# Refining a nanobody against a psyllid elongation factor 1 epsilon-1-like protein

A tryptophan, with a tyrosine one helical turn away, marks a largely helical site on eukaryotic translation elongation factor 1 epsilon-1-like isoform X1 from Psyllidae. The binder is a 116-residue nanobody. None of these designs has been made or assayed, and all structures and binding effects are computed.

Target sequence, possibly one domain of the protein: MALNFIEQNVTKYFNISNQQYSTITNSNDIKPLKTENLYLWKLFQAISSANVKRSDILWSSKEEEFLIKQWIEYTNSHILHASVSQVTSHVLNELNQVFSKQSFLVADRFTLADVFMYYSLISVFKELTLQSKEKHQHVSRWFNHVQSLPEVRLGNPVVLFSKTPLYSGSSH

Starting nanobody: QVQLVESGGGLVQPRGSLRLSCAASGFVDEIYLMSWYRQAPGKEREMVSTIRVAIGMTNYSDSVKGRFTISRDNAKNTVYLHMNSLKPEDTAVYYCNARTQKERPWGQGTQVTVSS

The two are predicted to dock like this:
């Protein structure tokens, strides 16, 4: 059974092998509520069950859990299940407003919400013009920061946010 | 600084309805999230519902989905919690909370009691 792009990147980020993921999600007797997205429920079960090293970006309180899950649901409905036109014409403007007031999706702390959002936006940012990236300066800054964090980008391409990225010693 | 004042609590019968209000004042332009929490006797305070000010995105705990609705009147800087189909387990002190970059103020709370 093939994993979708989000499942592939998230499981790899948490060092969950395809075999572990399949074993955890297929052997559980616990079923999601009717209103839950099935693959998101599977991801949460796998992350929780796999005893992952990066537990500090999950949630350390019920409050954080609530806020992180809110963002993942937003990402699923407004990015993953939306047209590219809706994302580029509306969602980026909304995220730009959010990031004008906060460094990460859950305030000043890098969490699973940011990881999920980053992977969901790679294809969108790959195709944006530099003008559009500059128009959405706050979400662009967040994206660029997240892709530079250790082990987050994995094998995904670097999205450029300037014309002279790496060898200009006089500007950044 | 932001100040929050809750109102609208009371005693209600099961399956009844109630509307809570939370009026924000002070540096309200810095608020990015407004939330309702509740705390039943002997339990930890739990998040019930949130609304993100800039984009209007709402969310609900599983225990209240389909029964509670959060809404915001931007002109009055007021958030409402519309509670329908109330159950005895909804009995708690309900608190309003706001978040800015610098502070997370709380209201004083309003008691909701659902008689069995």
């Amino acid at each position: 059974m093939a994993l979708n792009f989000i499942e592939q990147n998230v499981t790899k980020y948490f060092n969950i092998s395809n075999q572990q993921y399949s074993t955890i999600t297929n052997s559980n007797d616990i079923k999601p509520l009717k209103t839950e997205n099935l693959y998101l429920w599977k991801l949460f079960q796998a992350i929780s069950s796999a005893n992952v090293k990066r537990s500090d970006i999950l949630w350390s309180s019920k409050e954080e859990e609530f806020l992180i899950k809110q963002w993942i649901e937003y990402t699923n409905s407004h990015i993953l299940h939306a047209s590219v036109s809706q994302v580029t014409s509306h969602v980026l403007n909304e995220l730009n407003q959010v990031f004008s007031k906060q460094s990460f999706l859950v305030a000043d702390r890098f969490t699973l919400a940011d990881v999920f959002m980053y992977y969901s936006l790679i294809s969108v940012f790959k195709e944006l013009t530099l003008q559009s990236k500059e128009k959405h300066q706050h979400v662009s800054r967040w994206f660029n920061h997240v892709q530079s964090l250790p082990e987050v980008r994995l094998g995904n391409p670097v999205v450029l946010f300037s014309k002279t990225p790496l060898y200009s010693g006089s500007s950044h | 600084q932001v100040q929050l004042v809750e109102s609208g609590g009371g005693l209600v019968q099961p399956r009844g309805s109630l509307r809570l209000s939370c009026a924000a004042s002070g540096f309200v332009d810095e608020i990015y999230l407004m939330s309702w929490y509740r705390q039943a006797p002997g339990k930890e305070r739990e998040m019930v519902s949130t609304i993100r000010v800039a984009i209007g995105m709402t969310n609900y705990s599983d225990s209240v989905k389909g029964r509670f609705t959060i809404s915001r009147d931007n002109a009055k800087n007021t958030v409402y919690l519309h509670m329908n189909s109330l159950k005895p387990e909804d009995t708690a002190v309900y608190y309003c909370n706001a978040r800015t970059q610098k502070e997370r103020p709380w209201g004083q709370g309003t008691q909701v009691t659902v008689s069995s």

Numbering runs sequentially along each chain, without an antibody scheme. Replacements are always in the nanobody, and the residues they contact belong to the target. Each mutant is built from and compared with the current lead, initially the starting design, and its replacements carry forward only if it takes over.

## 1. I55N + N59Y

Both positions lie in CDR2. I55 rests against the target's W71, Y74 and E94, and N59 against F66 and Q70.

Predicted affinity decreases sharply, and the model cannot place the mutant reliably. A polar amide may suit the aromatic surface at 55 poorly, or tyrosine may be too large at 59.

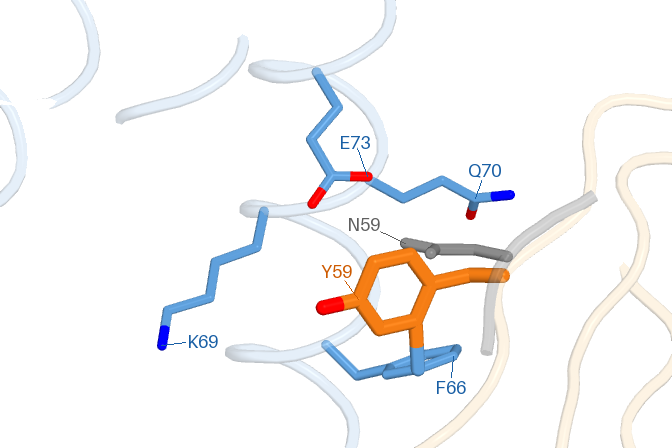
N59Y near target F66, K69, Q70 and E73, with the old side chain gray, the new one orange and target residues blue. These views use one predicted model apiece and draw its polar contacts as dashes; only those that persist from model to model count as bonds in the text.

## 2. Y32K + M57L + R104K

Y32 in CDR1 touches the target's Q102, M57 in CDR2 lies across Q70, W71 and Y74, and R104 in CDR3 only grazes A107.

The combination is predicted to be strongly deleterious, and no dependable binding geometry emerges. Even conservative replacements alter shape, as when branched leucine succeeds flexible methionine, but the cause here cannot be singled out.

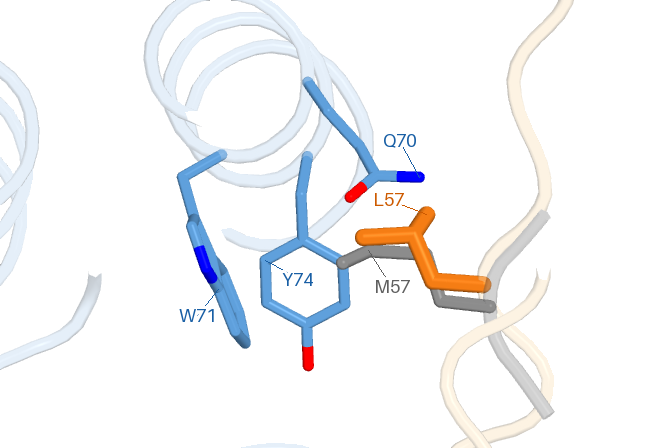
M57L beside target Q70, W71 and Y74.

## 3. Q101Y

The nanobody's Q101, in CDR3, hydrogen-bonds to the backbone of the target's K101 and touches both that residue and Q102.

By the model, this mutant is much less likely to bind. Its position on the target becomes uncertain, perhaps because a rigid ring cannot fit where a slender, flexible side chain does.

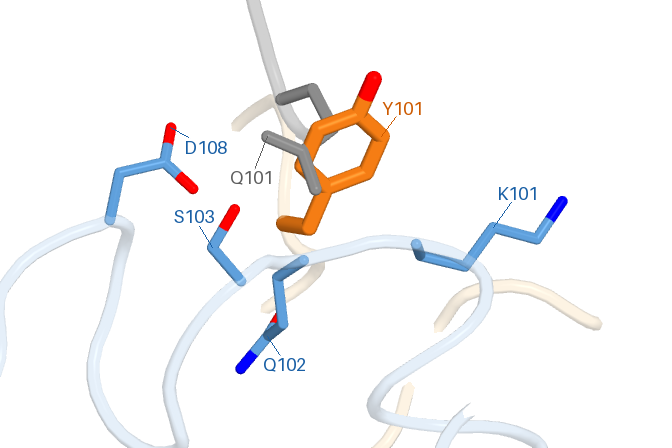
Q101Y with target K101, Q102, S103 and D108.

## 4. I55K + N59F + R99Y

I55 contacts the target's W71, Y74 and E94, and N59 contacts F66 and Q70. R99 in CDR3 forms a salt bridge with E63.

The mutant underperforms badly in silico and yields no trustworthy complex. Tyrosine cannot supply the charge that pairs with E63, lysine brings a charge to an aromatic patch, and phenylalanine adds bulk. Any of these could contribute.

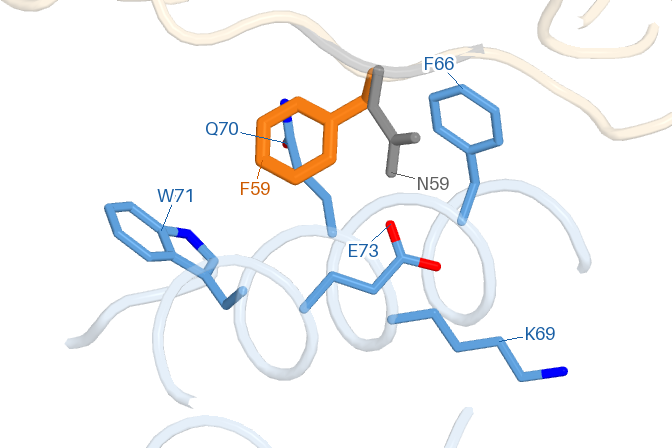
N59F laid onto the earlier design's pose, near target F66, Q70 and W71.

## 5. R52L + M57H + Q101K

In CDR2, R52 leans on the target's W71, while M57 spans Q70, W71 and Y74. Q101 in CDR3 bonds to the backbone of the target's K101.

Predicted affinity increases, and this mutant becomes the current lead. L52 touches Q70 as well as W71. H57 stays against Y74 and hydrogen-bonds to Q70 through both its backbone and its side chain. The nanobody's new K101 only brushes the target's K101 and Q102, and framework Y37 loses its packing against E63. The gain plausibly comes from better pairing around Q70, although no replacement is tested separately.

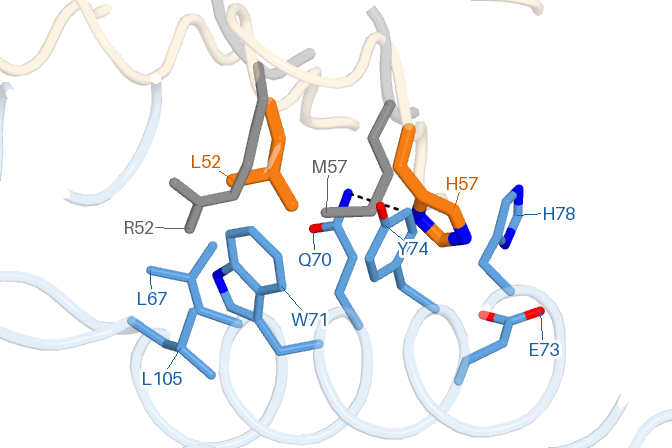
M57H and R52L around target Q70, W71 and Y74.

## 6. L33P

The nanobody's L33, in CDR1, makes a hydrophobic contact with the target's L67.

Proline here is predicted to be very harmful, leaving the binding mode unresolved. It restricts the backbone and has no amide hydrogen to donate, so it may distort the end of CDR1.

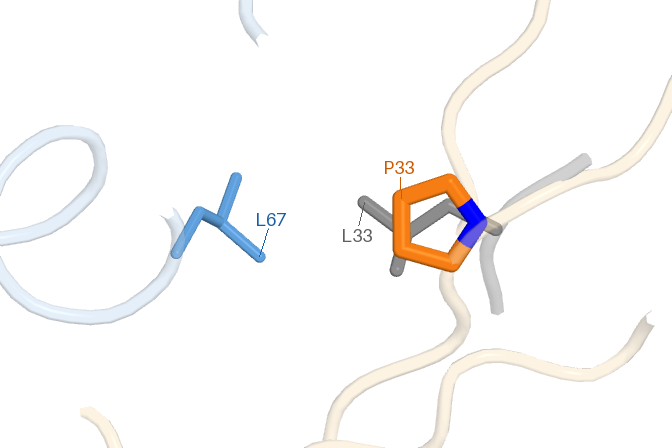
L33P opposite target L67.

## 7. I55W

I55 in CDR2 sits between the target's W71, Y74 and E94.

A large decrease in predicted affinity follows, with no convincing placement of the nanobody. Tryptophan is hydrophobic like isoleucine but much bigger, which suggests that space between these helices is limited.

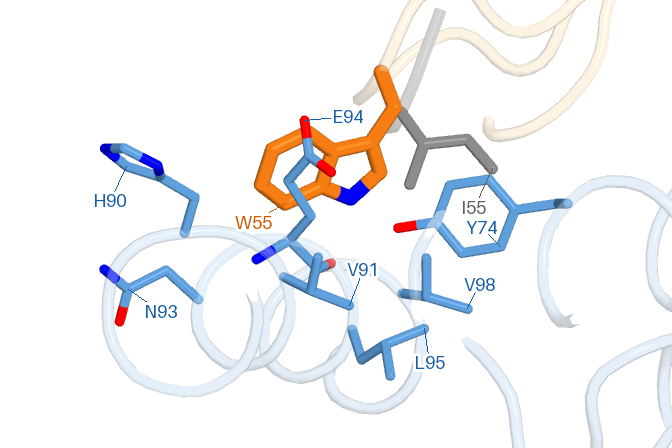
I55W laid onto the earlier design's pose, among target Y74, V91, E94 and V98.

## 8. Y32D + I55W + K101R

Y32 meets the target's Q102, and I55 meets W71, Y74 and E94. The nanobody's K101 has only glancing contact with the target's K101 and Q102.

The model rates this mutant far less likely to bind and finds no reliable arrangement for it. I55W does as much alone, so the result says little about the other replacements, except that they do not rescue it.

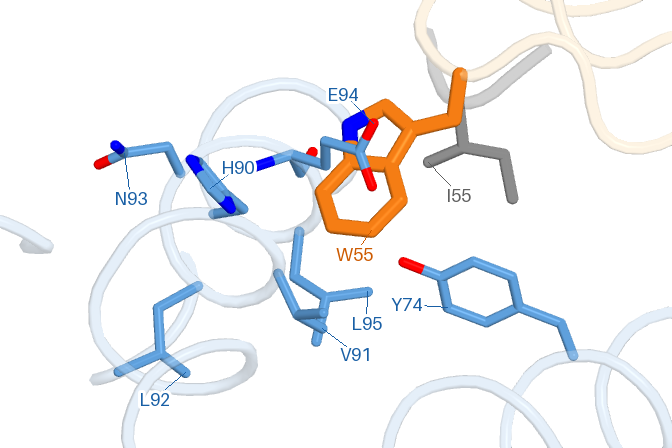
I55W laid onto the earlier design's pose, near target Y74, H90, V91 and E94.

## 9. A54I

A54 in CDR2 presents its methyl group to the target's Q97 and V98.

The replacement is predicted to be beneficial and joins the current lead. I54 keeps those contacts and also reaches the target's K101. The larger aliphatic group probably covers more of V98 and the nonpolar stems of its neighbors. With nothing else changed, the credit belongs to this position.

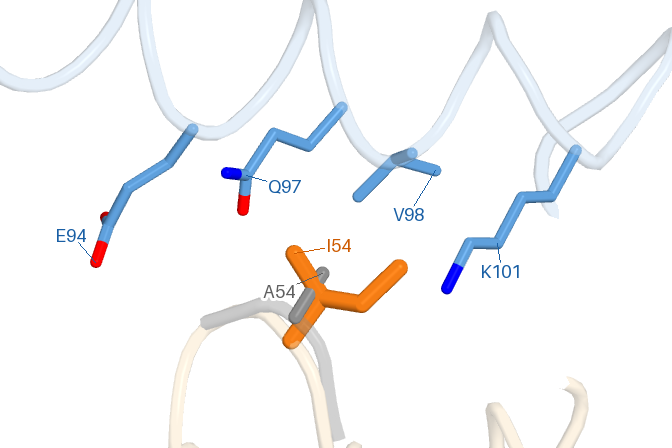
A54I facing target E94, Q97, V98 and K101.

## 10. D29S + T50N

The backbone of D29, in CDR1, hydrogen-bonds to the target's K101. T50 in CDR2 touches F66 and hydrogen-bonds to Q70.

Predicted affinity falls steeply. Yet S29 and N50 retain the same interactions, so the contacts do not explain the drop.

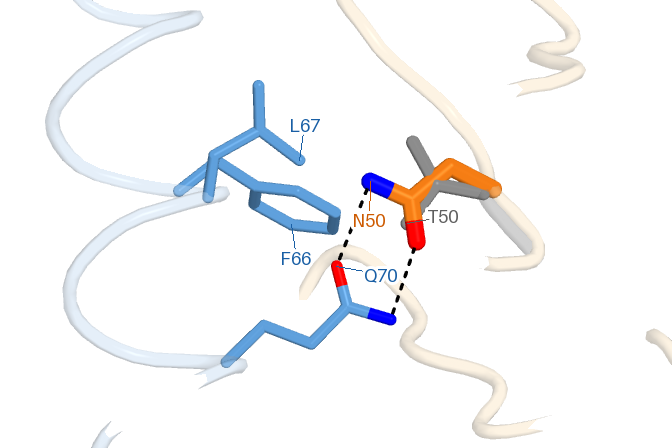
T50N next to target F66, L67 and Q70.

## 11. D29S + T50N + I55V

D29 and T50 bond to the target's K101 and Q70 respectively, and I55 touches W71, Y74 and E94.

This mutant underperforms the current lead in silico, though less severely than the pair without I55V. S29 and N50 again preserve their contacts, while V55 holds W71 and Y74 but lets go of E94. Valine therefore seems acceptable, and the aromatic contacts may be what matters most at 55.

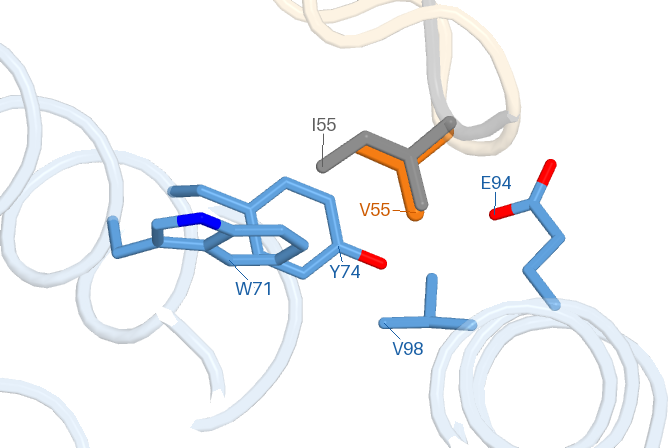
I55V with target W71, Y74, E94 and V98.

## 12. N59Y

In the current lead, N59 of CDR2 lies against the target's F66 and Q70 and hydrogen-bonds to the backbone of F66.

Tyrosine is predicted to be highly deleterious, and the model no longer settles on a complex. Asparagine fits close to the helix, where a ring probably lacks room. This could also account for mutants 1 and 4, which both carry an aromatic residue here.

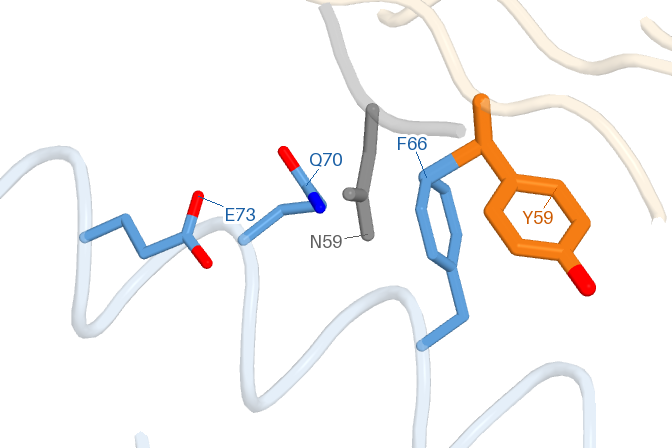
N59Y beside target F66, Q70 and E73.

## 13. I55R + H57N + N59M

All three are in CDR2. I55 touches the target's W71, Y74 and E94, H57 bonds through its backbone to Q70 and touches Y74, and N59 contacts F66 and Q70.

The set is predicted to be severely harmful, and its docking is uncertain. Arginine could in principle pair with E94, but may be too long for the space. The simultaneous loss of the ring at 57 and the amide at 59 leaves the cause open.

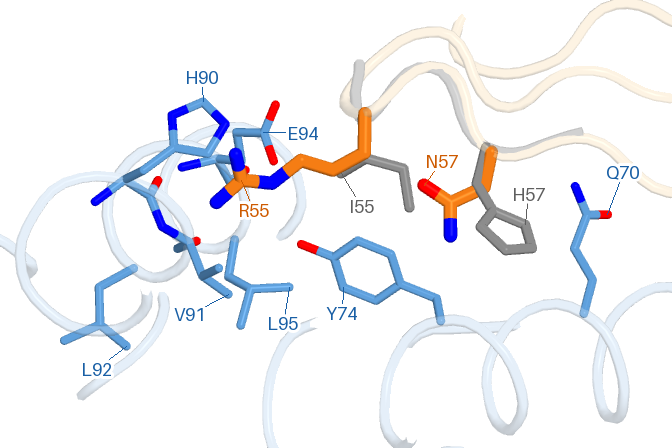
I55R and H57N laid onto the earlier design's pose, near target Q70, Y74 and E94.

## 14. L33G + T50N

The nanobody's L33, in CDR1, touches the target's L67. T50 in CDR2 contacts F66 and hydrogen-bonds to Q70.

The pair outperforms the current lead in silico and takes its place. G33 makes no lasting contact, but N50, framework M47 and R99 now meet L67. N50 also keeps F66 and bonds to Q70 through backbone and side chain. H57 regains its side-chain bond to Q70, while N59 loses its bond to the F66 backbone.

Since T50N also appears in two mutants that fare worse, its value may depend on context, or D29S may be the liability there. Removing the leucine possibly lets neighboring residues settle closer to the helix.

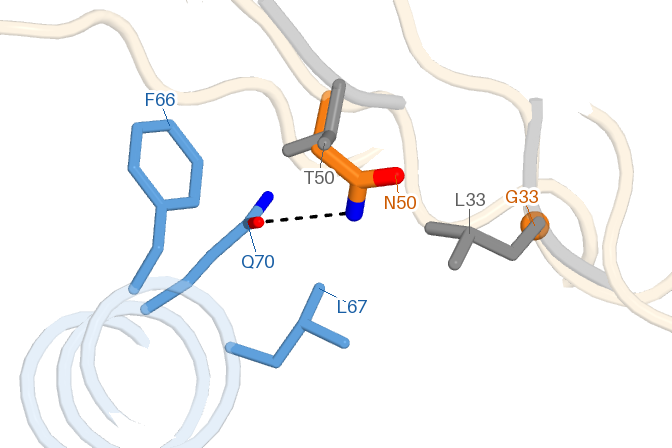
T50N and L33G around target F66, L67 and Q70.

## 15. L52V + H57T

Within CDR2, L52 covers the target's Q70 and W71, and H57 hydrogen-bonds to Q70 while resting on Y74.

Binding becomes much less likely by the model, which offers no credible geometry. Both new side chains are shorter and branch near the backbone, so they may fail to reach their partners.

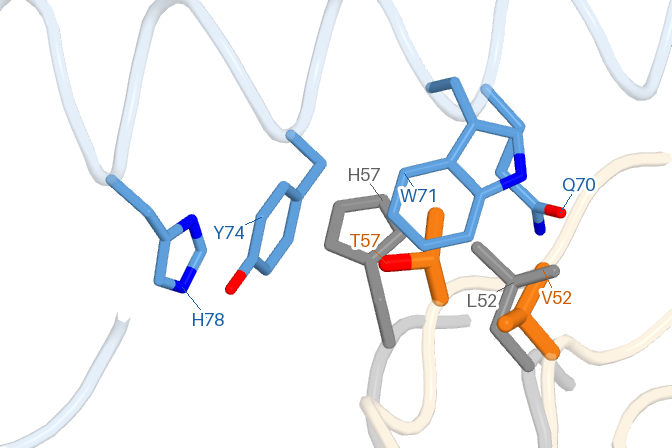
H57T and L52V near target Q70, W71, Y74 and H78.

## 16. E30Y + Y32Q + I55V

In CDR1, E30 has no consistent partner and Y32 touches the target's Q102. I55 in CDR2 contacts W71, Y74 and E94.

Together these are predicted to be helpful, and all three enter the current lead. Y30 lies against the target's K101 and Q102 and hydrogen-bonds to Q102, which Q32 still touches. V55 retains W71 and Y74, and I54 picks up E94. Both I54's contact and D29's backbone bond with the target's K101 disappear. Recruiting the idle position 30 is a plausible source of the gain, though it is not isolated.

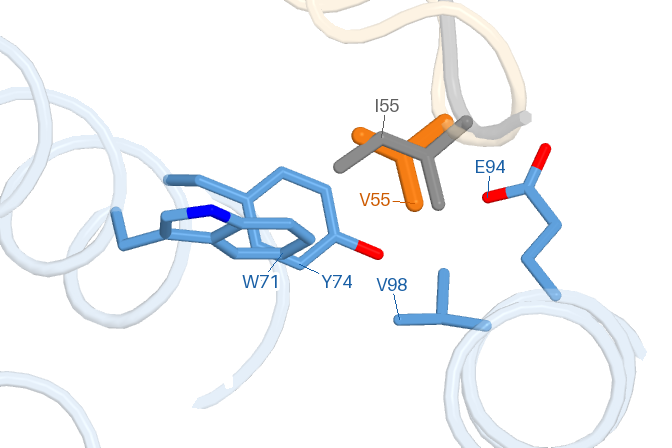
I55V among target W71, Y74, E94 and V98.

## 17. Y30P + Q32R + I54M

In CDR1, Y30 engages the target's K101 and Q102, and Q32 touches Q102. I54 in CDR2 spans E94, Q97 and V98.

The combination is predicted to be neutral, so the current lead stays. R32 adds a hydrogen bond to Q102 and a salt bridge with D108, but P30 keeps only the target's K101. M54 touches V98 and K101, V55 reaches E94, and R99 loses its salt bridge with E63. Gains and losses appear to cancel.

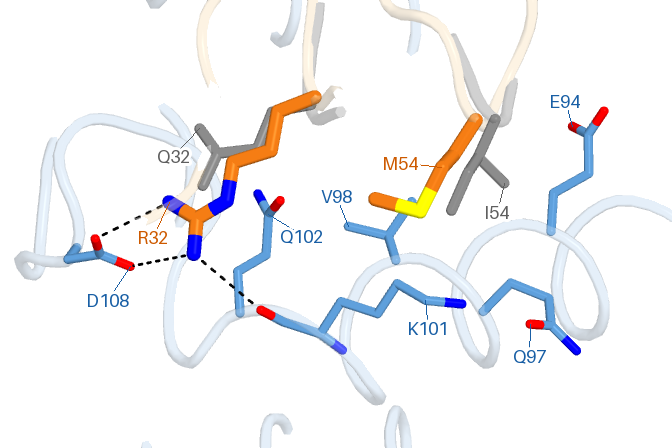
I54M and Q32R with target V98, K101, Q102 and D108.

## The resulting design

Mutant 16 is the best overall, with a confidently modelled interface and far higher predicted affinity than the start. It carries E30Y + Y32Q + L33G + T50N + R52L + A54I + I55V + M57H + Q101K.

Final sequence: QVQLVESGGGLVQPRGSLRLSCAASGFVDYIQGMSWYRQAPGKEREMVSNILVIVGHTNYSDSVKGRFTISRDNAKNTVYLHMNSLKPEDTAVYYCNARTKKERPWGQGTQVTVSS

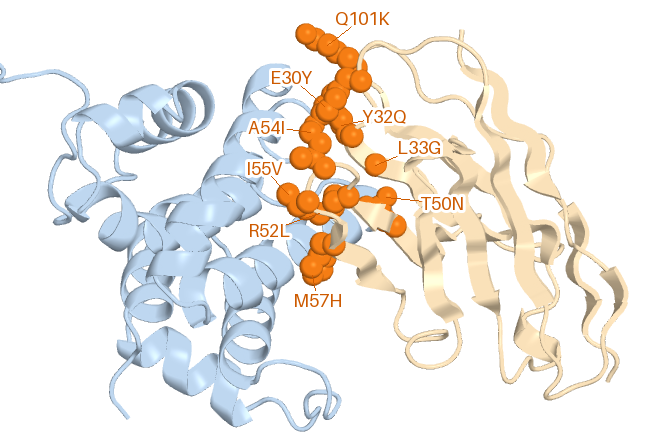
The whole final complex, with the target pale blue, the binder pale orange and side chains that differ from the start as orange spheres.

## What this target wants from a binder

The predictions favor an interface carried by CDR2, with polar partners for the target's Q70 and aliphatic side chains beside its aromatic residues. N50 and H57 hydrogen-bond to Q70, and compact N59 lies alongside. L52 meets W71, a small branched residue at 55 fits W71 and Y74, and isoleucine is preferred to alanine at 54, opposite V98.

At one edge, the target's E63 pairs with the nanobody's R99 and R104 and hydrogen-bonds to Y37, while M47 covers F66 and L67. Glycine at 33 is favored in combination with N50. At the other edge, the target's Q102 accepts hydrogen-bonding side chains from position 30 or 32. The nanobody's D62 remains near the like-charged E36 of the target, an untested opening for improvement.

The predictions argue most directly against proline at 33, tryptophan at 55, and tyrosine at 59 or 101. With less certainty, because the replacements come in groups, they also disfavor polar or charged residues at 55, serine at 29, and shortening 52 and 57 together.